# Mutating a minibinder against an ankyrin repeat protein

The target is an ankyrin repeat protein.

Target sequence: MDEALSFAAYFGNIEIVKHMVSLGASPRHNFCECLKSAAIKNTPENTATFSYLLSLGAKPTAAELRDYHRYVTTPLFWASGCGNLDIVKMCIEQGCDIAFENHDALGEAGKNDQVEVLEYFATEILPLEYLEEFGIYAGHPFRLGHQSRNWWEKNKDTIIQRRKTIALYDSIQSTCQEKTVSKPRLKI

Starting binder: MKFILKSLIKWVQKVIKKNSENSEQLQEALDELIEKYEEDDDDDEDDDEVIEKIFIVVLPILQQ

In silico complex, binder last:
Amino acid sequence: MDEALSFAAYFGNIEIVKHMVSLGASPRHNFCECLKSAAIKNTPENTATFSYLLSLGAKPTAAELRDYHRYVTTPLFWASGCGNLDIVKMCIEQGCDIAFENHDALGEAGKNDQVEVLEYFATEILPLEYLEEFGIYAGHPFRLGHQSRNWWEKNKDTIIQRRKTIALYDSIQSTCQEKTVSKPRLKI
Amino acid sequence: MKFILKSLIKWVQKVIKKNSENSEQLQEALDELIEKYEEDDDDDEDDDEVIEKIFIVVLPILQQ
Repeated sequence: MDEALSFAAYFGNIEIVKHMVSLGASPRHNFCECLKSAAIKNTPENTATFSYLLSLGAKPTAAELRDYHRYVTTPLFWASGCGNLDIVKMCIEQGCDIAFENHDALGEAGKNDQVEVLEYFATEILPLEYLEEFGIYAGHPFRLGHQSRNWWEKNKDTIIQRRKTIALYDSIQSTCQEKTVSKPRLKI
Repeated sequence: MKFILKSLIKWVQKVIKKNSENSEQLQEALDELIEKYEEDDDDDEDDDEVIEKIFIVVLPILQQ
């Protein structure tokens, strides 16, 4: 039953997913494996299936707790590679760690030319200090796709400068306490 | 995706051991899955449709 749930999740077949759950299949089985399965494809059906499984209490962070004897992939890793930005955002909102397995989700997005995902990571998620030192290369400079590399090299200075400006405004505002000042925002 | 297909093969093998009455039908499904697993084709959305059809055929047997 639990394996059948993960197969239905991979295919994005939400009616079969619901049917397996009604028969007692657990969305939490094997570190929420069904979430990883749903994250592998970038289709509206897989996005809806992933969101549904979250509503049942499945947690994408569960994969980060798996046995350390092997390299572990996560829903964040697979969604980043296939370019499903909605699932990437859901994973981050649920507390998934972008640094997990030496930033392998960042590397997978870069390898597969998932520029929308890279832009989200660079503008909103990666710590500024990390971005300044390592950019999107994540210790994997040889694995970037051509579009990822071109995009980063054209946009990195603008992105970093805008993030520095936002950080400065937030610092000034926190010191000032009593007045809210309009902040510049980095555009995606 | 090779890991999903590998997992599905193992699942069908378990179902065959549990249910000897449908072993010929399940063996044909297993043979098709193994054939797809041995193909060296990284871009195969058609494989996903074939694999899902096989999964749907096996699913009612599991409900018994």

All structures here are computed, as is every verdict on whether a mutation helps, harms or preserves binding; none is measured.

## L8->I

L8, in the binder's first helix, rests against the target's F7. Is binding better after L8->I, or not?

Prediction: Not. It's far worse. The mutant cannot be placed on the target with confidence. Isoleucine is just as greasy as leucine but branches closer to the backbone, so shape probably matters beside this aromatic ring.

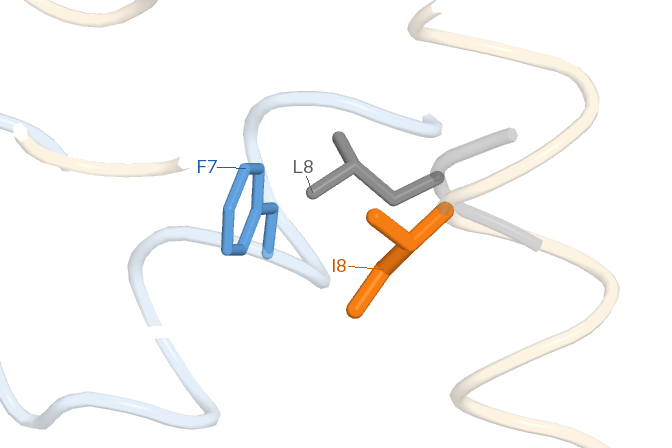
L8->I beside the target's F7, with the old side chain in gray, the new one in orange and target residues in blue. Throughout, dashed lines are the polar contacts of just the one model drawn; some don't hold up in repeat predictions, and the text doesn't count them.

## I4->L

I4, also in the first helix, touches the target's Y10. If you tried I4->L, what outcome for binding would you anticipate?

Prediction: A decline, and the starting design remains the running best. No reliable bound structure emerges. Moving the branch point outward may spoil the fit against the tyrosine.

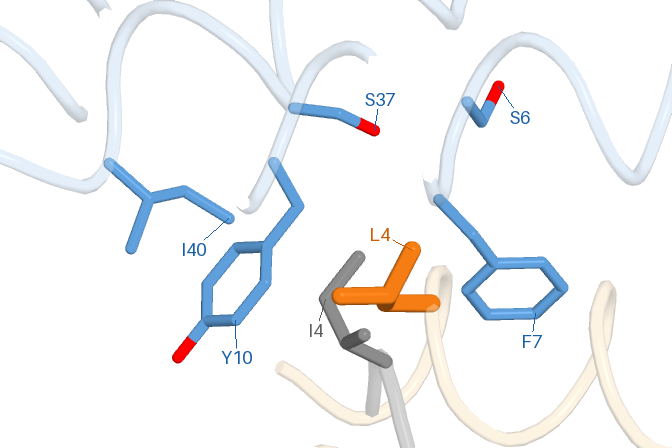
I4->L with the target's S6, F7, Y10, S37 and I40.

## S7->V

The binder's S7 lies against the target's F7, in the first helix. Is binding gained or reduced with S7->V?

Prediction: Greatly reduced. The mutant's position on the target is uncertain. Valine might seem a natural partner for phenylalanine, but its branch next to the backbone could crowd the contact or sit poorly in the helix.

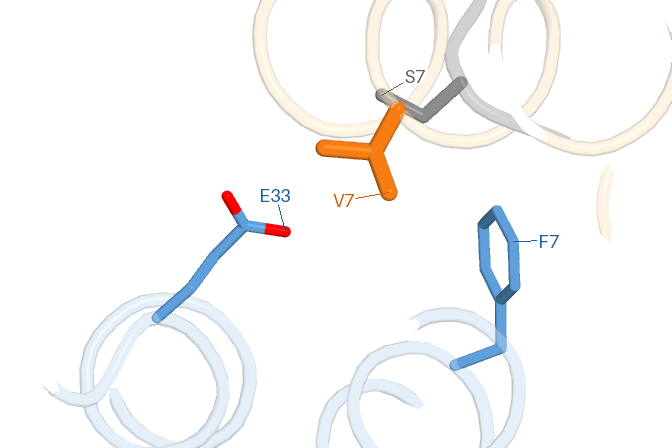
S7->V with the target's F7 and E33.

## I4->M

Methionine is a flexible, unbranched alternative to the binder's I4, which meets the target's Y10. Would I4->M tighten or loosen the grip on the target?

Prediction: Loosen it. As with leucine, there is no trustworthy pose to inspect. The pair of results suggests that this position needs isoleucine's compact shape as well as its hydrophobicity.

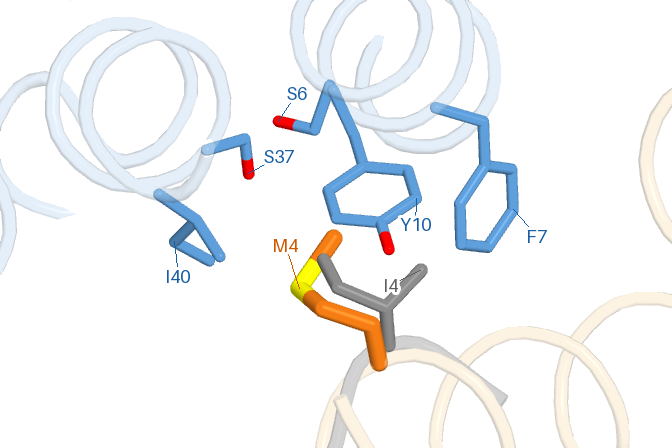
I4->M, laid onto the earlier design's pose, with the target's S6, F7, Y10, S37 and I40.

## L59->V

In the binder's third helix, L59 nestles against the target's I16 and M20. Is binding better after L59->V, or not?

Prediction: Not. It's much worse, and the modelled complex is no longer dependable. Valine is shorter and may fall short of this hydrophobic patch; it also favors a helix less than leucine does.

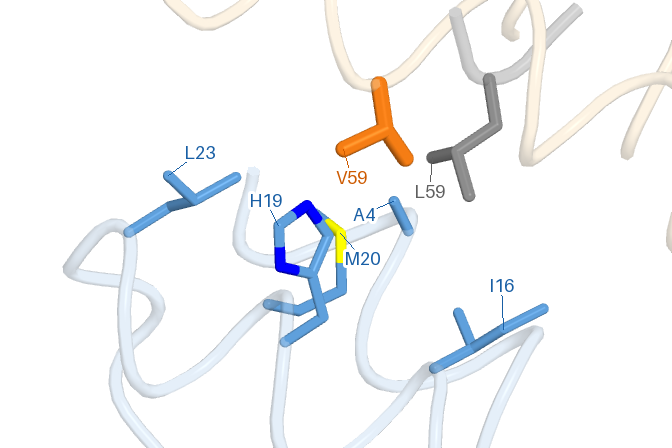
L59->V with the target's A4, I16, H19, M20 and L23.

## Q63->L

Q63, near the end of the binder's third helix, hydrogen-bonds to the target's H19. What would you expect Q63->L to do to binding?

Prediction: Improve it, making this mutant the running best. The hydrogen bond is gone, and L63 instead touches the target's M1 and L23. Covering these greasy side chains is probably worth more than a polar bond at the edge of the interface, where water can compete for it.

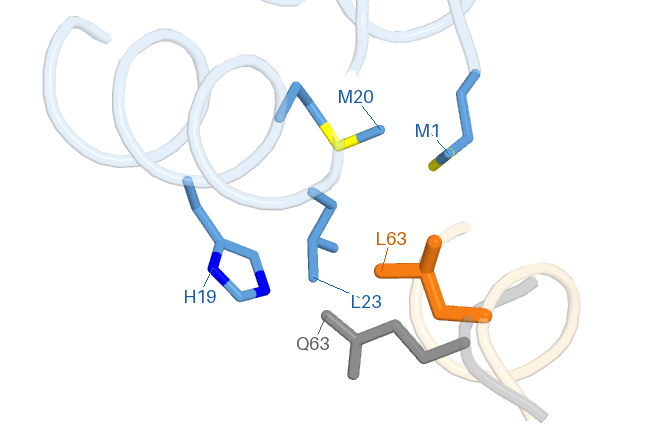
Q63->L with the target's M1, H19, M20 and L23.

## E52->M

The running best now carries Q63->L. Its E52, in the third helix, leans on the target's F11 and hydrogen-bonds to N13 in a target loop. Is binding gained or reduced with E52->M?

Prediction: Sharply reduced. No convincing pose is found. Methionine has similar reach but lacks a charged tip, which may make it a poor match for a spot beside polar N13.

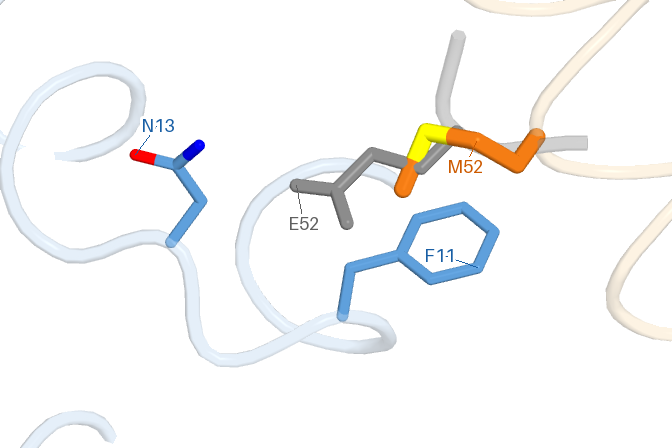
E52->M with the target's F11 and N13.

## E52->R

Arginine would put a long, positive side chain where the binder's E52 meets the target's F11 and N13. Would E52->R tighten or loosen the grip?

Prediction: Loosen it considerably. With the binding mode in doubt, contacts offer no explanation. Arginine's broad, flat head may be hard to accommodate here.

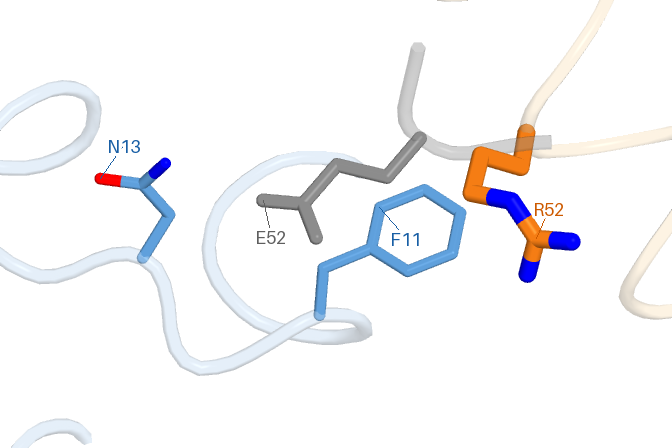
E52->R with the target's F11 and N13.

## E52->D

Aspartate keeps the charge of the binder's E52, neighbor to the target's F11 and N13, on a side chain one carbon shorter. Is binding better after E52->D, or not?

Prediction: Not. It's far worse, again without a credible bound structure. Negative charge alone seems insufficient. The shorter stem may lose its hold on F11, and aspartate is a weaker helix former.

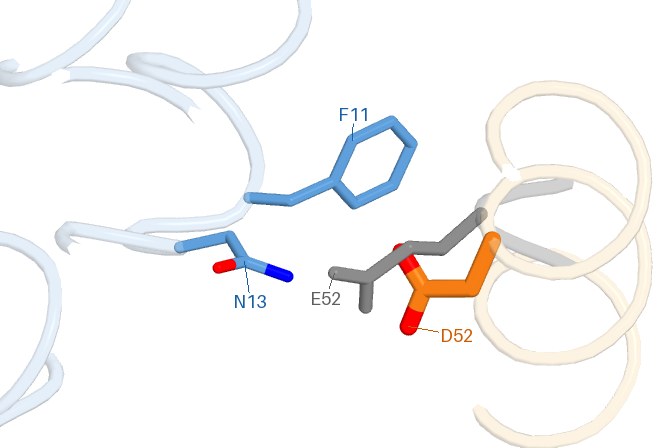
E52->D with the target's F11 and N13.

## L8->K

The binder's L8 provides a hydrophobic surface for the target's F7. If you tried L8->K, what outcome for binding would you anticipate?

Prediction: A steep decline. The mutant has no well-defined place on the target. Lysine brings a charge to a greasy contact; taken with the isoleucine result, this suggests that both leucine's shape and its chemistry count.

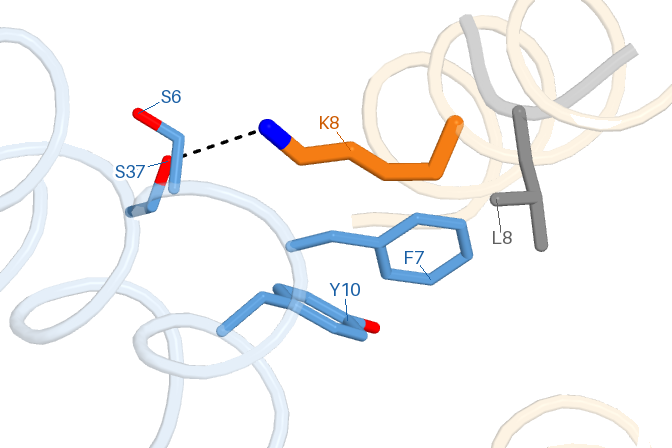
L8->K with the target's S6, F7, Y10 and S37.

## I51->M

I51, in the binder's third helix, sits against the target's F11. Is binding gained or reduced with I51->M?

Prediction: Gained, and the mutant becomes the running best. M51 keeps the contact with F11, while the binder's I4 now also reaches the target's I40. Flexible methionine may mold itself to the ring better, letting the binder settle a little differently.

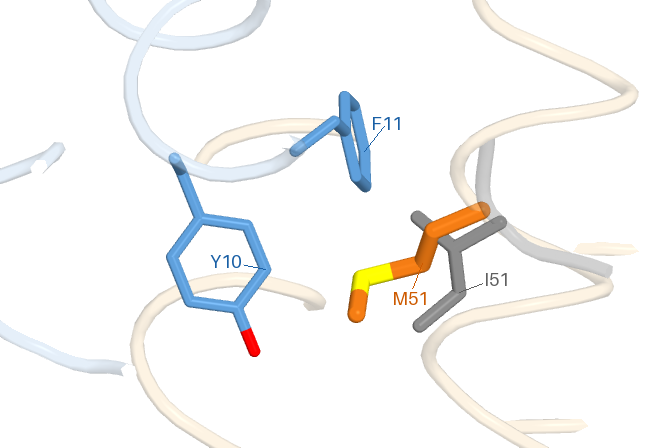
I51->M with the target's Y10 and F11.

## E52->K

The running best now carries Q63->L/I51->M, and its E52 still touches the target's F11 and bonds to N13. Would E52->K tighten or loosen the grip?

Prediction: Neither, likely, so E52 stays. K52 keeps the F11 contact without the hydrogen bond, and the binder's L59 picks up a contact with the target's I16. Neither that bond nor a negative charge appears essential here. Lysine and glutamate share a slender stem and a compact charged tip, which may be what suits the site. However, methionine, arginine and aspartate were tried before I51->M, so the comparison is imperfect.

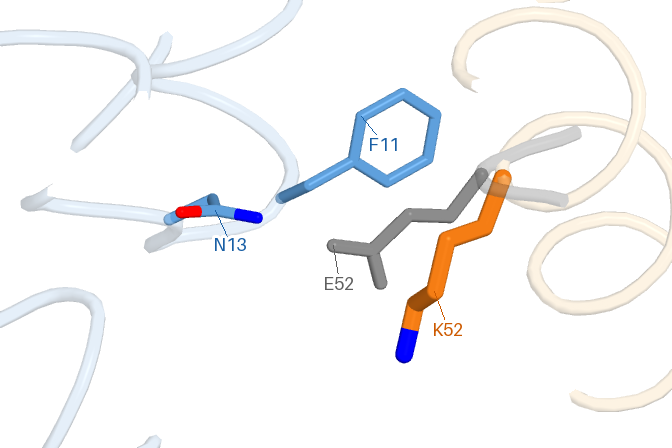
E52->K with the target's F11 and N13.

## S7->R

Arginine is much longer than the binder's S7, which adjoins the target's F7. Is binding better after S7->R, or not?

Prediction: Not better; about unchanged, and serine is retained. R7 still touches F7 and forms a salt bridge with the target's E33, but the binder's I4 loses contact with I40. The gain and loss may cancel. Since a large residue fits, valine's trouble was more plausibly its branching than its size, though it was tried in the starting design.

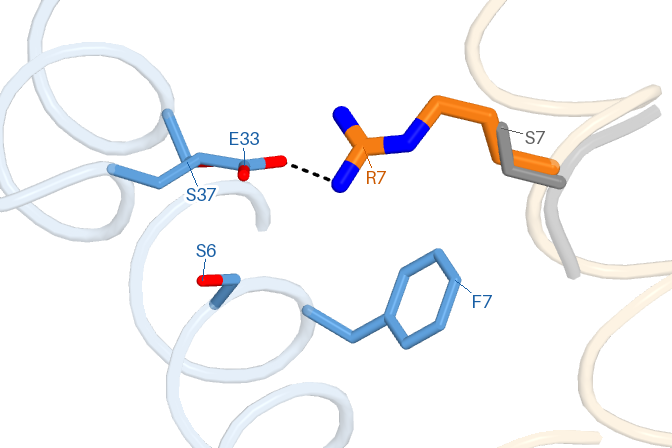
S7->R with the target's S6, F7, E33 and S37.

## D48->E

D48, in the binder's third helix, rests on the target's Y10, hydrogen-bonds to it and forms a salt bridge with the target's K41. What outcome for binding would you anticipate from D48->E?

Prediction: A large decline. E48 makes all the same contacts, so these do not explain the result. The extra carbon might let it keep them only in a strained arrangement.

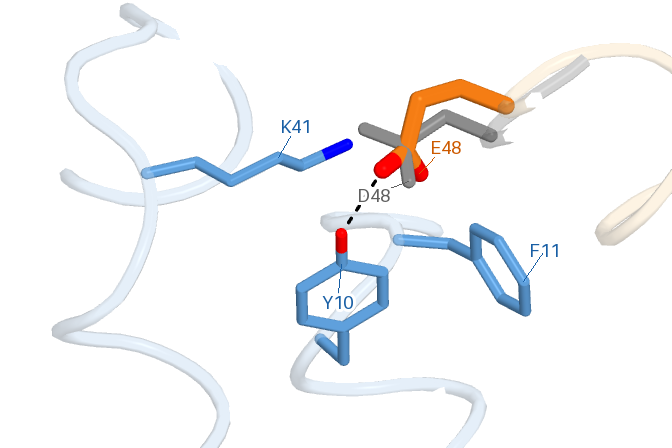
D48->E with the target's Y10, F11 and K41.

## E39->A

E39 lies in an acidic loop of the binder and has no lasting contact with the target. Is binding gained or reduced with E39->A?

Prediction: Neither; it's essentially unchanged, and the mutation is not kept. A39 likewise stays clear of the target, which probably explains the indifference. The binder's I4 loses its contact with the target's I40, at no evident cost.

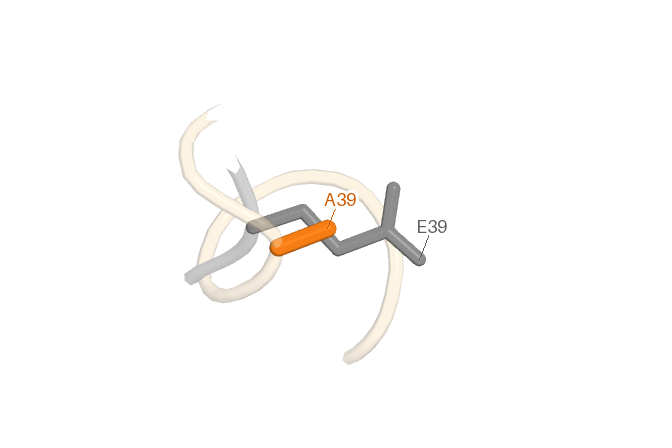
E39->A, with no target residue near enough to be drawn.

## W11->Q

W11, in the binder's first helix, lies across the target's E3 and F7. Would W11->Q tighten or loosen the grip?

Prediction: Loosen it greatly. Q11 hydrogen-bonds to E3 and still touches F7, but the binder's K14 loses its salt bridge to E3, and the binder's L59 shifts from the target's M20 to I16. A new hydrogen bond apparently cannot replace tryptophan's broad ring, which may also hold the binder in register.

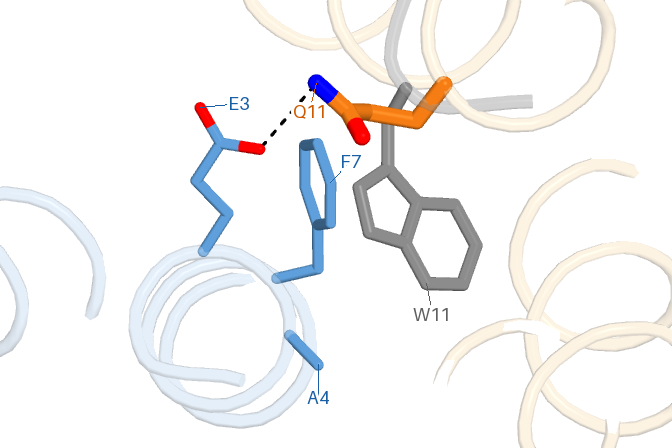
W11->Q with the target's E3, A4 and F7.

## I4->F

In the running best, I4 touches the target's Y10 and I40. Is binding better after I4->F, or not?

Prediction: Not. It's worse. F4 keeps those partners and reaches the target's F7 and S37 as well, but the binder's F3 loses contact with the target's W78. The larger ring may push its neighbor out of place, so touching more of the target need not mean fitting it better.

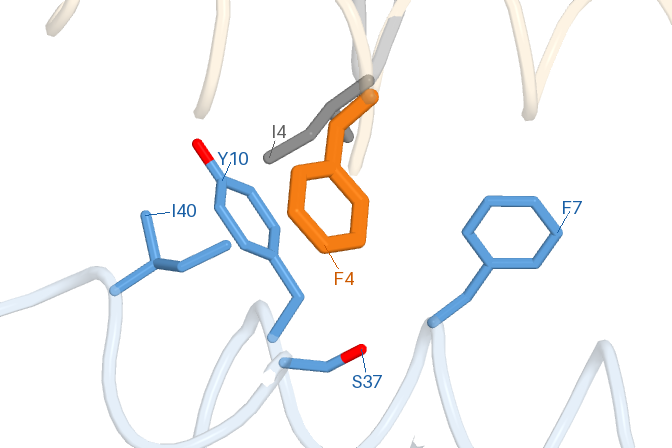
I4->F with the target's F7, Y10, S37 and I40.

## The resulting design

The best design overall carries I51->M/Q63->L. It is predicted to bind far better than the starting binder, and its interface is modelled with confidence. In this structure, L63 lies against the target's M20 and L23.

Final binder: MKFILKSLIKWVQKVIKKNSENSEQLQEALDELIEKYEEDDDDDEDDDEVMEKIFIVVLPILLQ

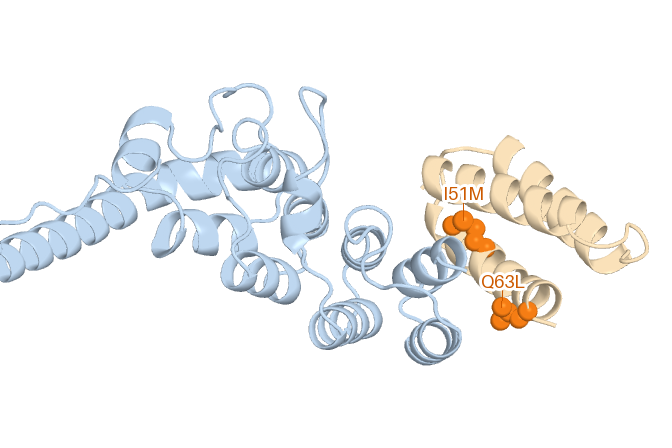
The whole final complex, with the target in pale blue, the binder in pale orange and the side chains that differ from the start as orange spheres.

## What does this target want from a binder?

The predictions favor closely fitted hydrophobic side chains along two binder helices, covering the target's aromatic F7, Y10 and F11 and the greasy patch around M20 and L23.

On the binder's first helix, they favor isoleucine at 4 against the target's Y10 and I40, leucine at 8 against F7, and tryptophan at 11 across E3 and F7. Position 7 accepts serine or arginine. On the third helix, they favor methionine at 51 against the target's F11, and leucines at 59 and 63 over the M20 patch. Position 48 prefers aspartate to glutamate for meeting the target's Y10 and K41, while 52 takes glutamate or lysine, both slender and charged.

The binder's F3, K14 and F55 also contribute to the modelled interface, with F55 touching the target's A4, F7, A8, F11 and I16, but none was mutated, so their preferences are untested.

The predictions argue against valine at binder positions 7 and 59, added bulk at 4, the polar replacements tried at 8 and 11, and methionine, arginine or aspartate at 52. They also discourage assuming that a similar residue is a safe one: swapping leucine with isoleucine, or aspartate with glutamate, lowers predicted binding wherever it is tried.